Editing a nanobody against an archaeal uridylate kinase

The target was an archaeal uridylate kinase, the enzyme that phosphorylates UMP to UDP. The site combined glycine-rich loops with helices bearing both nonpolar and charged side chains.

Target sequence: MLSRYVISLGGSLLSPREGLLEYLEEFRDLLLNELEEERQFFIVTGGGELARKYMDFSRGAGASQYHLDLIGIEATRMNALLLSSYFGEFSNGEPFRTVEEAALYGELYPVVVGGGTVPGHSTDAVSALVAERVGAELFVNLTAVDGVYDRDPRKHEDARLLEKISTEELLRLTVSGGFSAGTHMVIDPLAAVILHRSGIKCAVANGSKLDNLKSILRGEEFAGTLILPSGGCR

Starting nanobody, 117 residues: QLQLVESGGGLVQAGGSLRLSCTASGSTYPSGWFRQGPGKEREFVAYIDGYSGSTYYADSVKGRFTISRDNAKNTLYLQMNSLKSEDTAVYYCAATVGAGDDIKLVWGKGTRVTVSS

Backbone model:
């Protein structure tokens, strides 16, 4: 019986850089090794800095928000296609475009890769929807930050990393303080609502060092935030 | 530029009903209702996924409130039945704007609901 995991892979981790090849090879090898433990992975990639830069150029031309969202989606899909090339025949070649396609590909591949779907859905919301649809054991959010803070650590020196919170606490955090362009949000309200409703565990961790992901997948202590369904049991 | 305008708030007796509306300007997806009671933090009430039509509710309102959407009018609704004094709050409409990992939440100005006993 397969244990299913959903990984939201932040777009900043996929930005072109020296060392990206080695990072992606290590990510691939880590997950392929875990397939021997009867595990299946669904990966949703973010858009990152290139998405934001292209959106800025299009915004300068007066593009509608809908158009900007489509650019963001295409950037996520480009990164998904990049990632799928490292998995070869273990993954779907064409990134999934919908949550239902992800589920269908899950009947064929041990590693399923996709990006954004529609305007208004973050890659975290897509990941949470996939996790709910396939009955995932764990949702892992790999980001450029160390986890969920009680406030934006880039703006507040007294921000505190939260090691363990409930999905109810997560949802409160997503609505506190109001958000606008430029405000950092680890997990958006829709994703938080889905996680709370579905009862899916979530781990948020800095994905730049893959030993952290390895620890998460093995149920070991890790650096980051563990988010548990209401009640906090288990 | 996205603007969200709520309407339909007012004074109502406990047990009564009220329907809130939120109309969005521009190309947007008004998707959620939130509220802030006296002396409390803003909290989630209801959310509707504009793509799938799936709905989500806070436990405190499940069974009493219904969120719905009229895409032709770009309008989000919250039907509130069996109102309690605890439902007294300013109600805010919200839209999730963006895609991928560049997401923001845009808020309306709010409409006040007061439930008298």
């Amino acid at each position: 019986m397969l244990s299913r995991y959903v990984i939201s892979l932040g777009g900043s981790l996929l930005s072109p850089r020296e060392g990206l090849l080695e990072y992606l090879e290590e990510f691939r090898d880590l997950l392929l090794n875990e397939l021997e433990e009867e595990r299946q992975f669904f990966i949703v990639t973010g858009g990152g800095e290139l998405a934001r830069k292209y959106m800025d150029f299009s915004r300068g031309a007066g593009a509608s928000q809908y158009h900007l969202d489509l650019i963001g989606i295409e950037a996520t899909r480009m990164n998904a296609l990049l990632l799928s090339s490292y998995f070869g025949e273990f993954s779907n070649g064409e990134p999934f475009r919908t949550v239902e396609e992800a589920a269908l590909y899950g009947e064929l591949y041990p590693v399923v890769v996709g990006g954004g779907t529609v305007p208004g859905h973050s890659t975290d919301a897509v990941s949470a929807l996939v996790a709910e649809r396939v009955g995932a054991e764990l949702f892992v959010n790999l980001t450029a930050v160390d986890g969920v803070y009680d406030r934006d650590p880039r703006k507040h020196e007294d921000a505190r990393l939260l090691e363990k919170i409930s999905t109810e606490e997560l949802l409160r955090l997503t609505v506190s303080g109001g958000f606008s362009a430029g405000t950092h949000m680890v997990i958006d309200p829709l994703a938080a609502v889905i996680l709370h409703r579905s009862g899916i565990k979530c781990a948020v961790a800095n994905g730049s060092k893959l030993d952290n992901l390895k620890s998460i997948l093995r149920g070991e202590e890790f650096a980051g935030t563990l988010i548990l369904p209401s009640g906090g049991c288990r | 530029q996205l603007q969200l305008v709520e309407s339909g708030g007012g004074l109502v007796q406990a047990g009564g009903s009220l329907r809130l509306s939120c109309t969005a300007s521009g190309s947007t997806y008004p998707s959620g209702w939130f509220r802030q009671g006296p002396g409390k933090e803003r909290e989630f009430v209801a959310y509707i996924d504009g793509y799938s039509g799936s709905t989500y509710y806070a436990d405190s309102v499940k069974g009493r409130f219904t969120i719905s959407r009229d895409n032709a009018k770009n309008t989000l609704y919250l039907q509130m039945n069996s109102l309690k004094s605890e439902d007294t709050a300013v109600y805010y409409c919200a839209a999730t704007v963006g895609a991928g990992d560049d997401i923001k939440l845009v808020w309306g100005k709010g409409t006040r609901v007061t439930v008298s006993s």

Numbering ran sequentially along each chain rather than by an antibody scheme. All structures and outcomes were computed predictions, not laboratory measurements. Each candidate was made by editing the running best, initially the starting nanobody, and was compared with it. Only improvements were carried forward.

1. Tyr47 to Arg and Thr96 to Ala replaced a ring resting on target Leu190 and a residue grazing target Gly120. Predicted binding was much weaker, and the binder could not be placed reliably. A charge beside leucine may have been costly, though the edits were not separated.

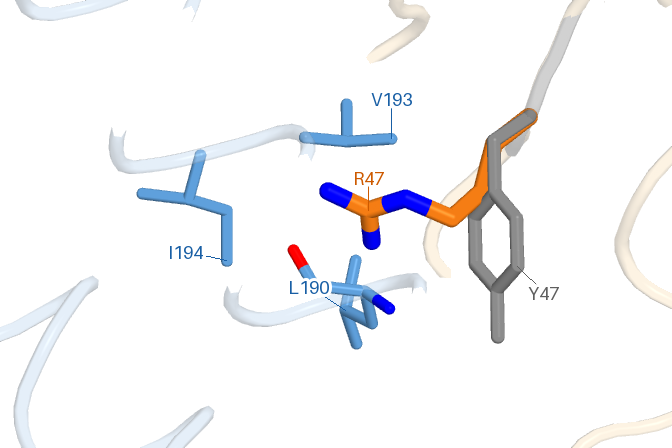
Tyr47 to Arg, laid onto the earlier pose, with the old side chain gray, the new orange, and target Leu190, Val193 and Ile194 blue. Each close-up shows one of several predicted models, with close polar atoms joined by dashes; the description keeps to bonds found in a majority of the models.

2. Lys104 to Gln altered a residue that only brushed target Met185. Predicted affinity was about the same. Glutamine grazed target Gly182, suggesting a peripheral position whose charge mattered little.

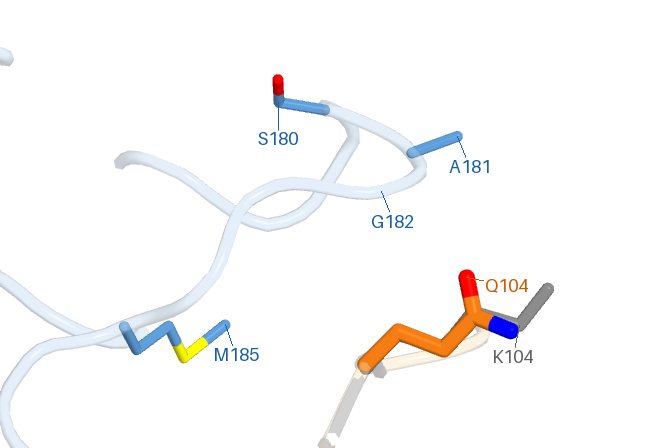
Lys104 to Gln, with target Gly182 and Met185.

3. Tyr51 to Val and Ala99 to Asn changed residues lying against target Val118 and against target Asp69 and Ile73, respectively. Predicted affinity was lower. Val51 met target His121 and Asn99 met Gly72, but binder Gly98 and Gly100 lost their backbone hydrogen bonds to target Gly120 and Thr123. Either edit could have unsettled that binder loop.

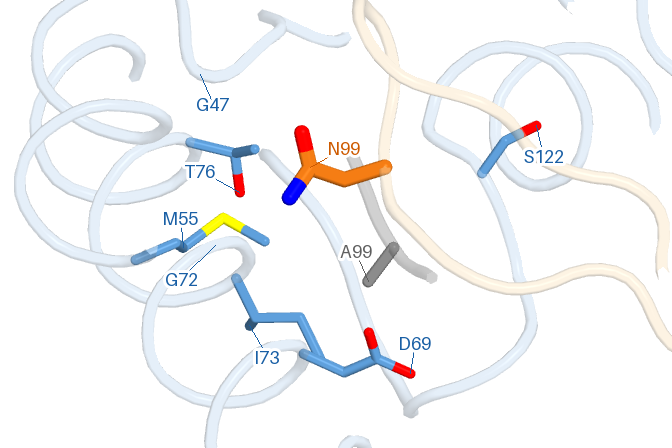
Ala99 to Asn, with target Asp69, Gly72 and Ile73.

4. Tyr51 to Leu came with Ile103 to Leu. The tyrosine had touched target Val118, and the isoleucine target Ser122 and Asp188. The pair weakened predicted binding. Those contacts survived and Leu103 added target Gly120, so the contacts did not explain the loss.

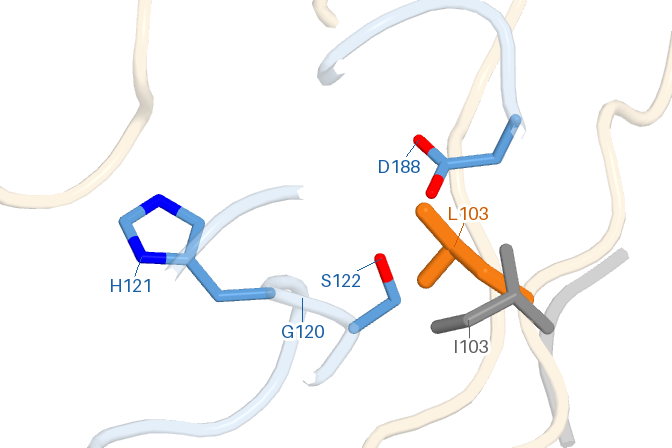
Ile103 to Leu, with target Gly120, Ser122 and Asp188.

5. Asp101 to Thr removed a carboxylate that lay against target Gly46 and hydrogen-bonded to the backbone of Gly11, Gly47 and Gly48. Predicted binding was weaker. Threonine only skimmed the site, and binder Gly98 and Gly100 lost their backbone bonds. Glycine-rich loops often cradle anions with their NH groups, so aspartate probably served as an anchor.

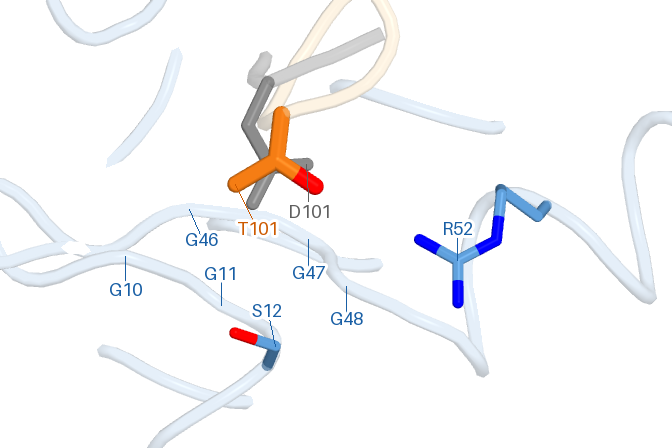
Asp101 to Thr, with target Gly11, Gly47 and Gly48.

6. Asp101 to Phe and Leu105 to Lys replaced that carboxylate and a leucine resting on target Pro189. Predicted affinity was much lower, and no dependable pose emerged. Losing the anchor and putting a charge at a nonpolar contact may both have contributed.

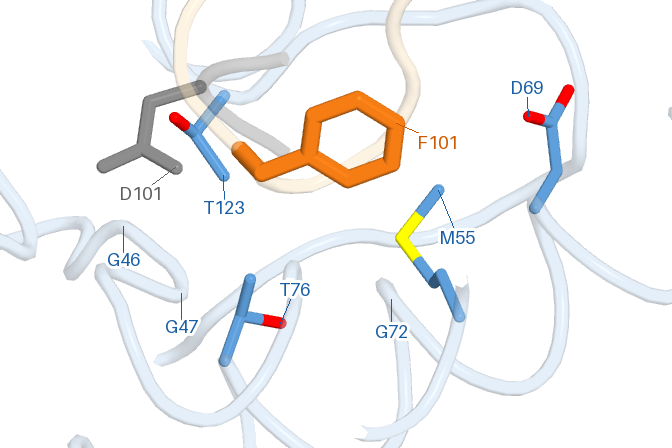
Asp101 to Phe, with target Gly46, Gly47 and Thr123.

7. Tyr56 to Asn and Asp101 to Gly removed a ring lying across target Val193, Ile194 and Arg197, along with the carboxylate at the glycine-rich loops. This candidate had lower predicted affinity. The pose shifted, and Asn56 hydrogen-bonded to target Arg197, which apparently could not offset the bonds lost at binder positions 98, 100 and 101.

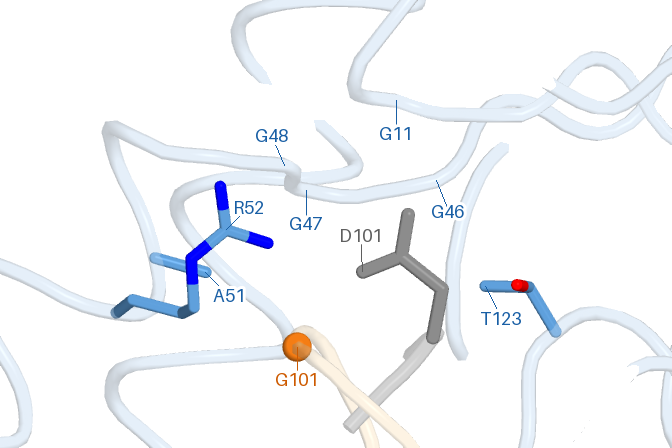
Asp101 to Gly, with target Gly11, Gly47, Gly48 and Ala51.

8. Pro30 to Asn changed a residue with no steady target contact, while Ile103 to Val shortened one touching target Ser122 and Asp188. Predicted binding was stronger, and this became the running best. Asn30 hydrogen-bonded to the backbone of target Gly120 and touched Leu190, and binder Tyr51 bonded to the backbone of target Pro119. Val103 kept only Ser122, making asparagine the likelier source of the gain.

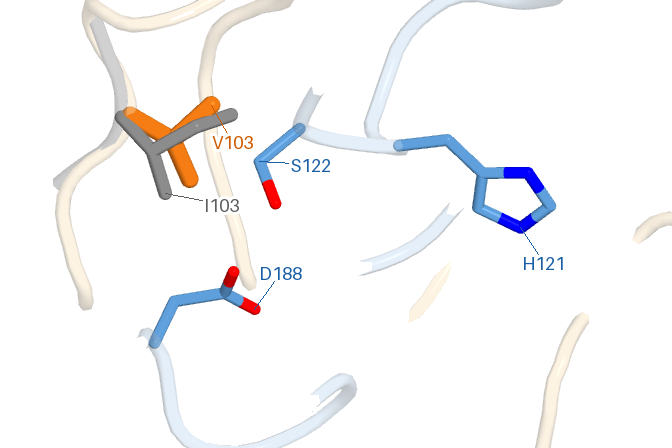
Ile103 to Val, with target His121, Ser122 and Asp188.

9. Ala99 to Tyr enlarged a side chain beside target Asp69 and Ile73. Predicted affinity hardly moved. Tyrosine also reached target Met55, Gly72 and His121, bonding to the histidine's backbone, but binder Tyr51 and Gly98 lost hydrogen bonds. The gains and losses may have cancelled.

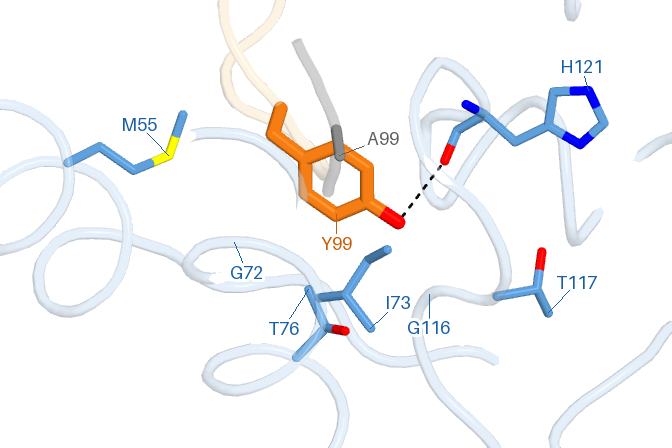
Ala99 to Tyr, with target Met55, Ile73 and His121.

10. Tyr29 to Arg and Tyr47 to Phe altered rings touching target Pro119 and Leu190, respectively. Predicted binding was essentially unchanged. Arg29 found no steady partner, while Phe47 stayed on Leu190, suggesting that this contact did not need the hydroxyl.

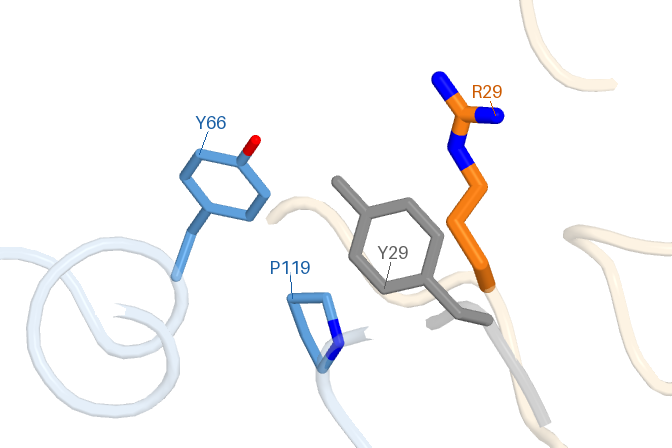
Tyr29 to Arg, with target Tyr66 and Pro119.

11. Gly98 to Tyr added a ring where the binder backbone bonded to target Gly120. Predicted affinity stayed about level. In a shifted pose, Tyr98 leaned on target Ser122, and new packing perhaps made up for the lost bond.

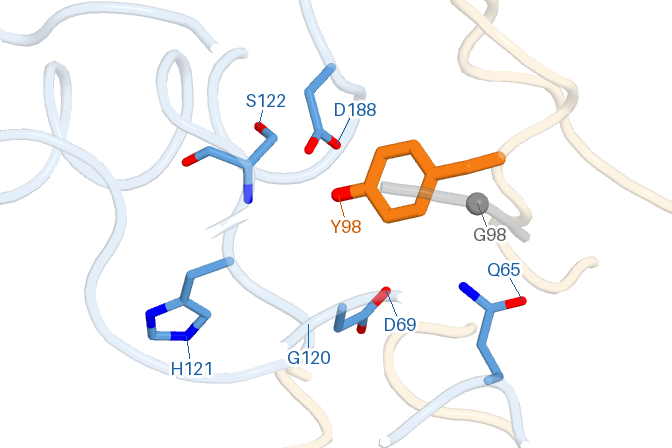
Gly98 to Tyr, with the old binder laid onto the new pose beside target Gly120 and Ser122.

12. Gly100 to Ala added a methyl group where the binder backbone bonded to target Thr123. Predicted affinity was higher, making this the running best. Ala100 kept that bond and added one to the backbone of target His121. Binder Tyr29 bonded to target Asp69, although Asp101 lost its bond to target Gly11 and Tyr51 its bond to Pro119. Being less flexible than glycine, alanine may have steadied the loop.

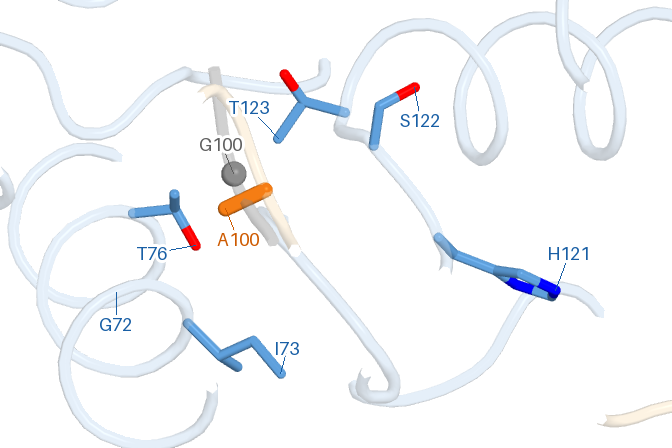
Gly100 to Ala, with target His121, Ser122 and Thr123.

13. Asp49 to Ile and Asp101 to Tyr replaced carboxylates bonded, respectively, to target His121 and to the backbone of target Gly47 and Gly48. Predicted binding was far weaker, with no trustworthy pose. The bulkier, uncharged replacements probably suited these polar partners poorly, though each edit's share was unknown.

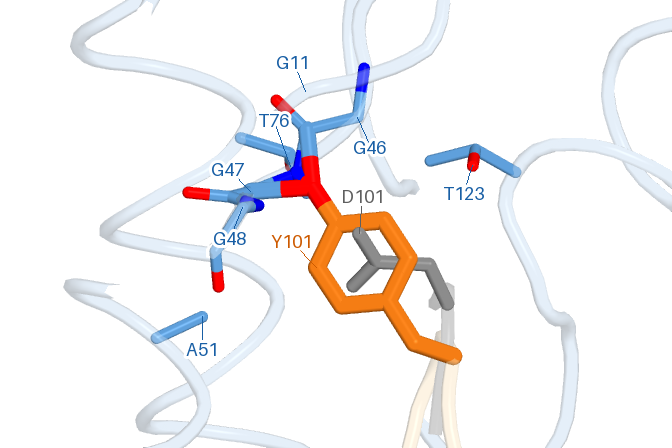
Asp101 to Tyr, with target Gly46, Gly47 and Gly48.

14. Asp49 to Met and Tyr51 to Ile changed the hydrogen-bond partner of target His121 and the ring against target Val118 and His121. The result was much lower predicted affinity. Met49 touched target His121, Leu129 and Leu190 without the bond, and Ile51 kept only Val118. Nonpolar contact seemed a poor substitute for the original arrangement around the histidine.

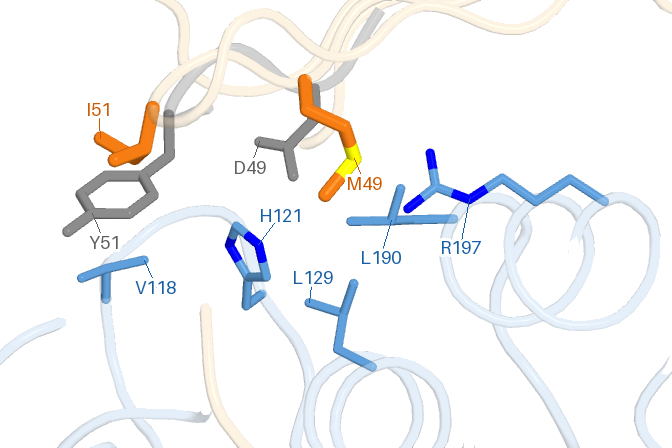
Asp49 to Met and Tyr51 to Ile, with target Val118, His121 and Leu190.

15. Val103 to Ile restored the starting residue at a position now touching target Ser122 and Asp188. Predicted binding grew stronger, and the candidate became the running best. Isoleucine kept both contacts and reached target Met185, probably filling the space better with its extra carbon.

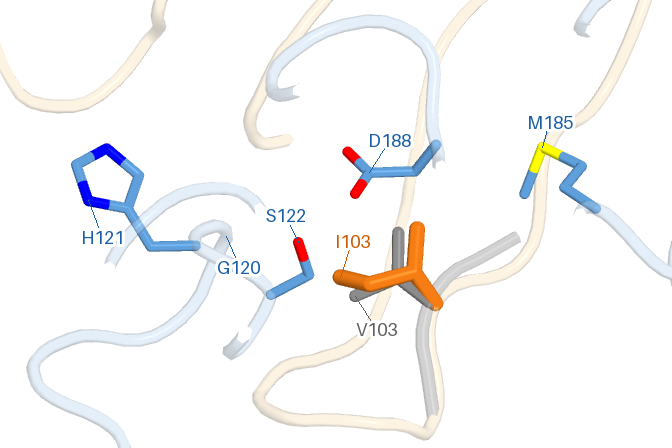
Val103 to Ile, with target Ser122, Met185 and Asp188.

16. Tyr51 to Gly removed the ring lying on target Val118 and His121. Predicted affinity was far lower. Glycine made no lasting contact, and binder Tyr29 parted from target Asp69, suggesting that the ring also supported neighbouring contacts.

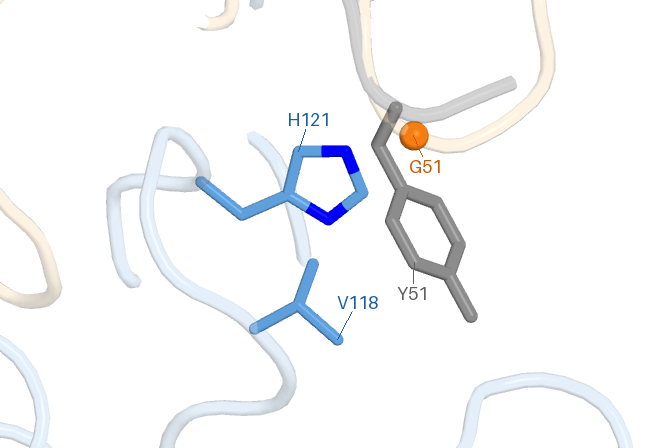
Tyr51 to Gly, with target Val118 and His121.

The best design overall was candidate 15, which differed from the start only by Pro30 to Asn and Gly100 to Ala. Its interface was modelled with confidence, and its predicted binding was much stronger than that of the starting nanobody.

Final sequence: QLQLVESGGGLVQAGGSLRLSCTASGSTYNSGWFRQGPGKEREFVAYIDGYSGSTYYADSVKGRFTISRDNAKNTLYLQMNSLKSEDTAVYYCAATVGAADDIKLVWGKGTRVTVSS

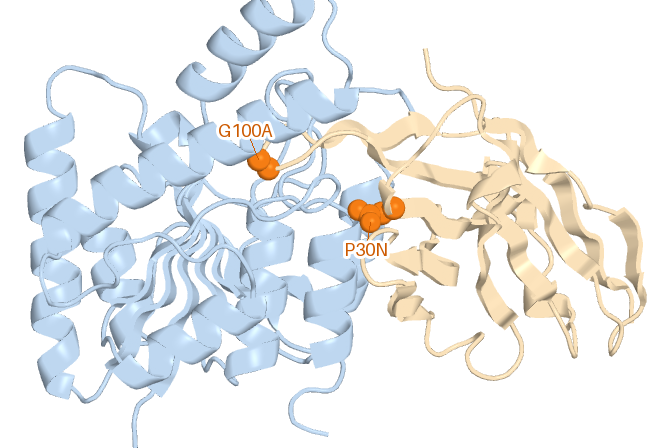
The final complex, with the target pale blue, the binder pale orange, and the changed side chains Asn30 and Ala100 as orange spheres.

The predictions favored a binder that hydrogen-bonded to the backbone of the target's loops. That meant a carboxylate at binder position 101 for target Gly47 and Gly48, an amide at 30 for Gly120, and alanine rather than glycine at 100 beside His121 and Thr123. Around target His121 they favored the polar Asp49 and aromatic Tyr51, and near target Met185 they preferred isoleucine to valine at 103. Binder Tyr47, Tyr56 and Leu105 covered the nonpolar face from target Pro189 to Ile194, although none was edited alone.

The edits to avoid were replacements of Asp101 or Tyr51, since every candidate carrying one had lower predicted affinity. Nonpolar residues at 49 and positive charges at 47 or 105 also looked unfavorable, on the evidence of paired edits only. Glutamine at 104 and tyrosine at 98 or 99 were tolerated but brought no predicted gain.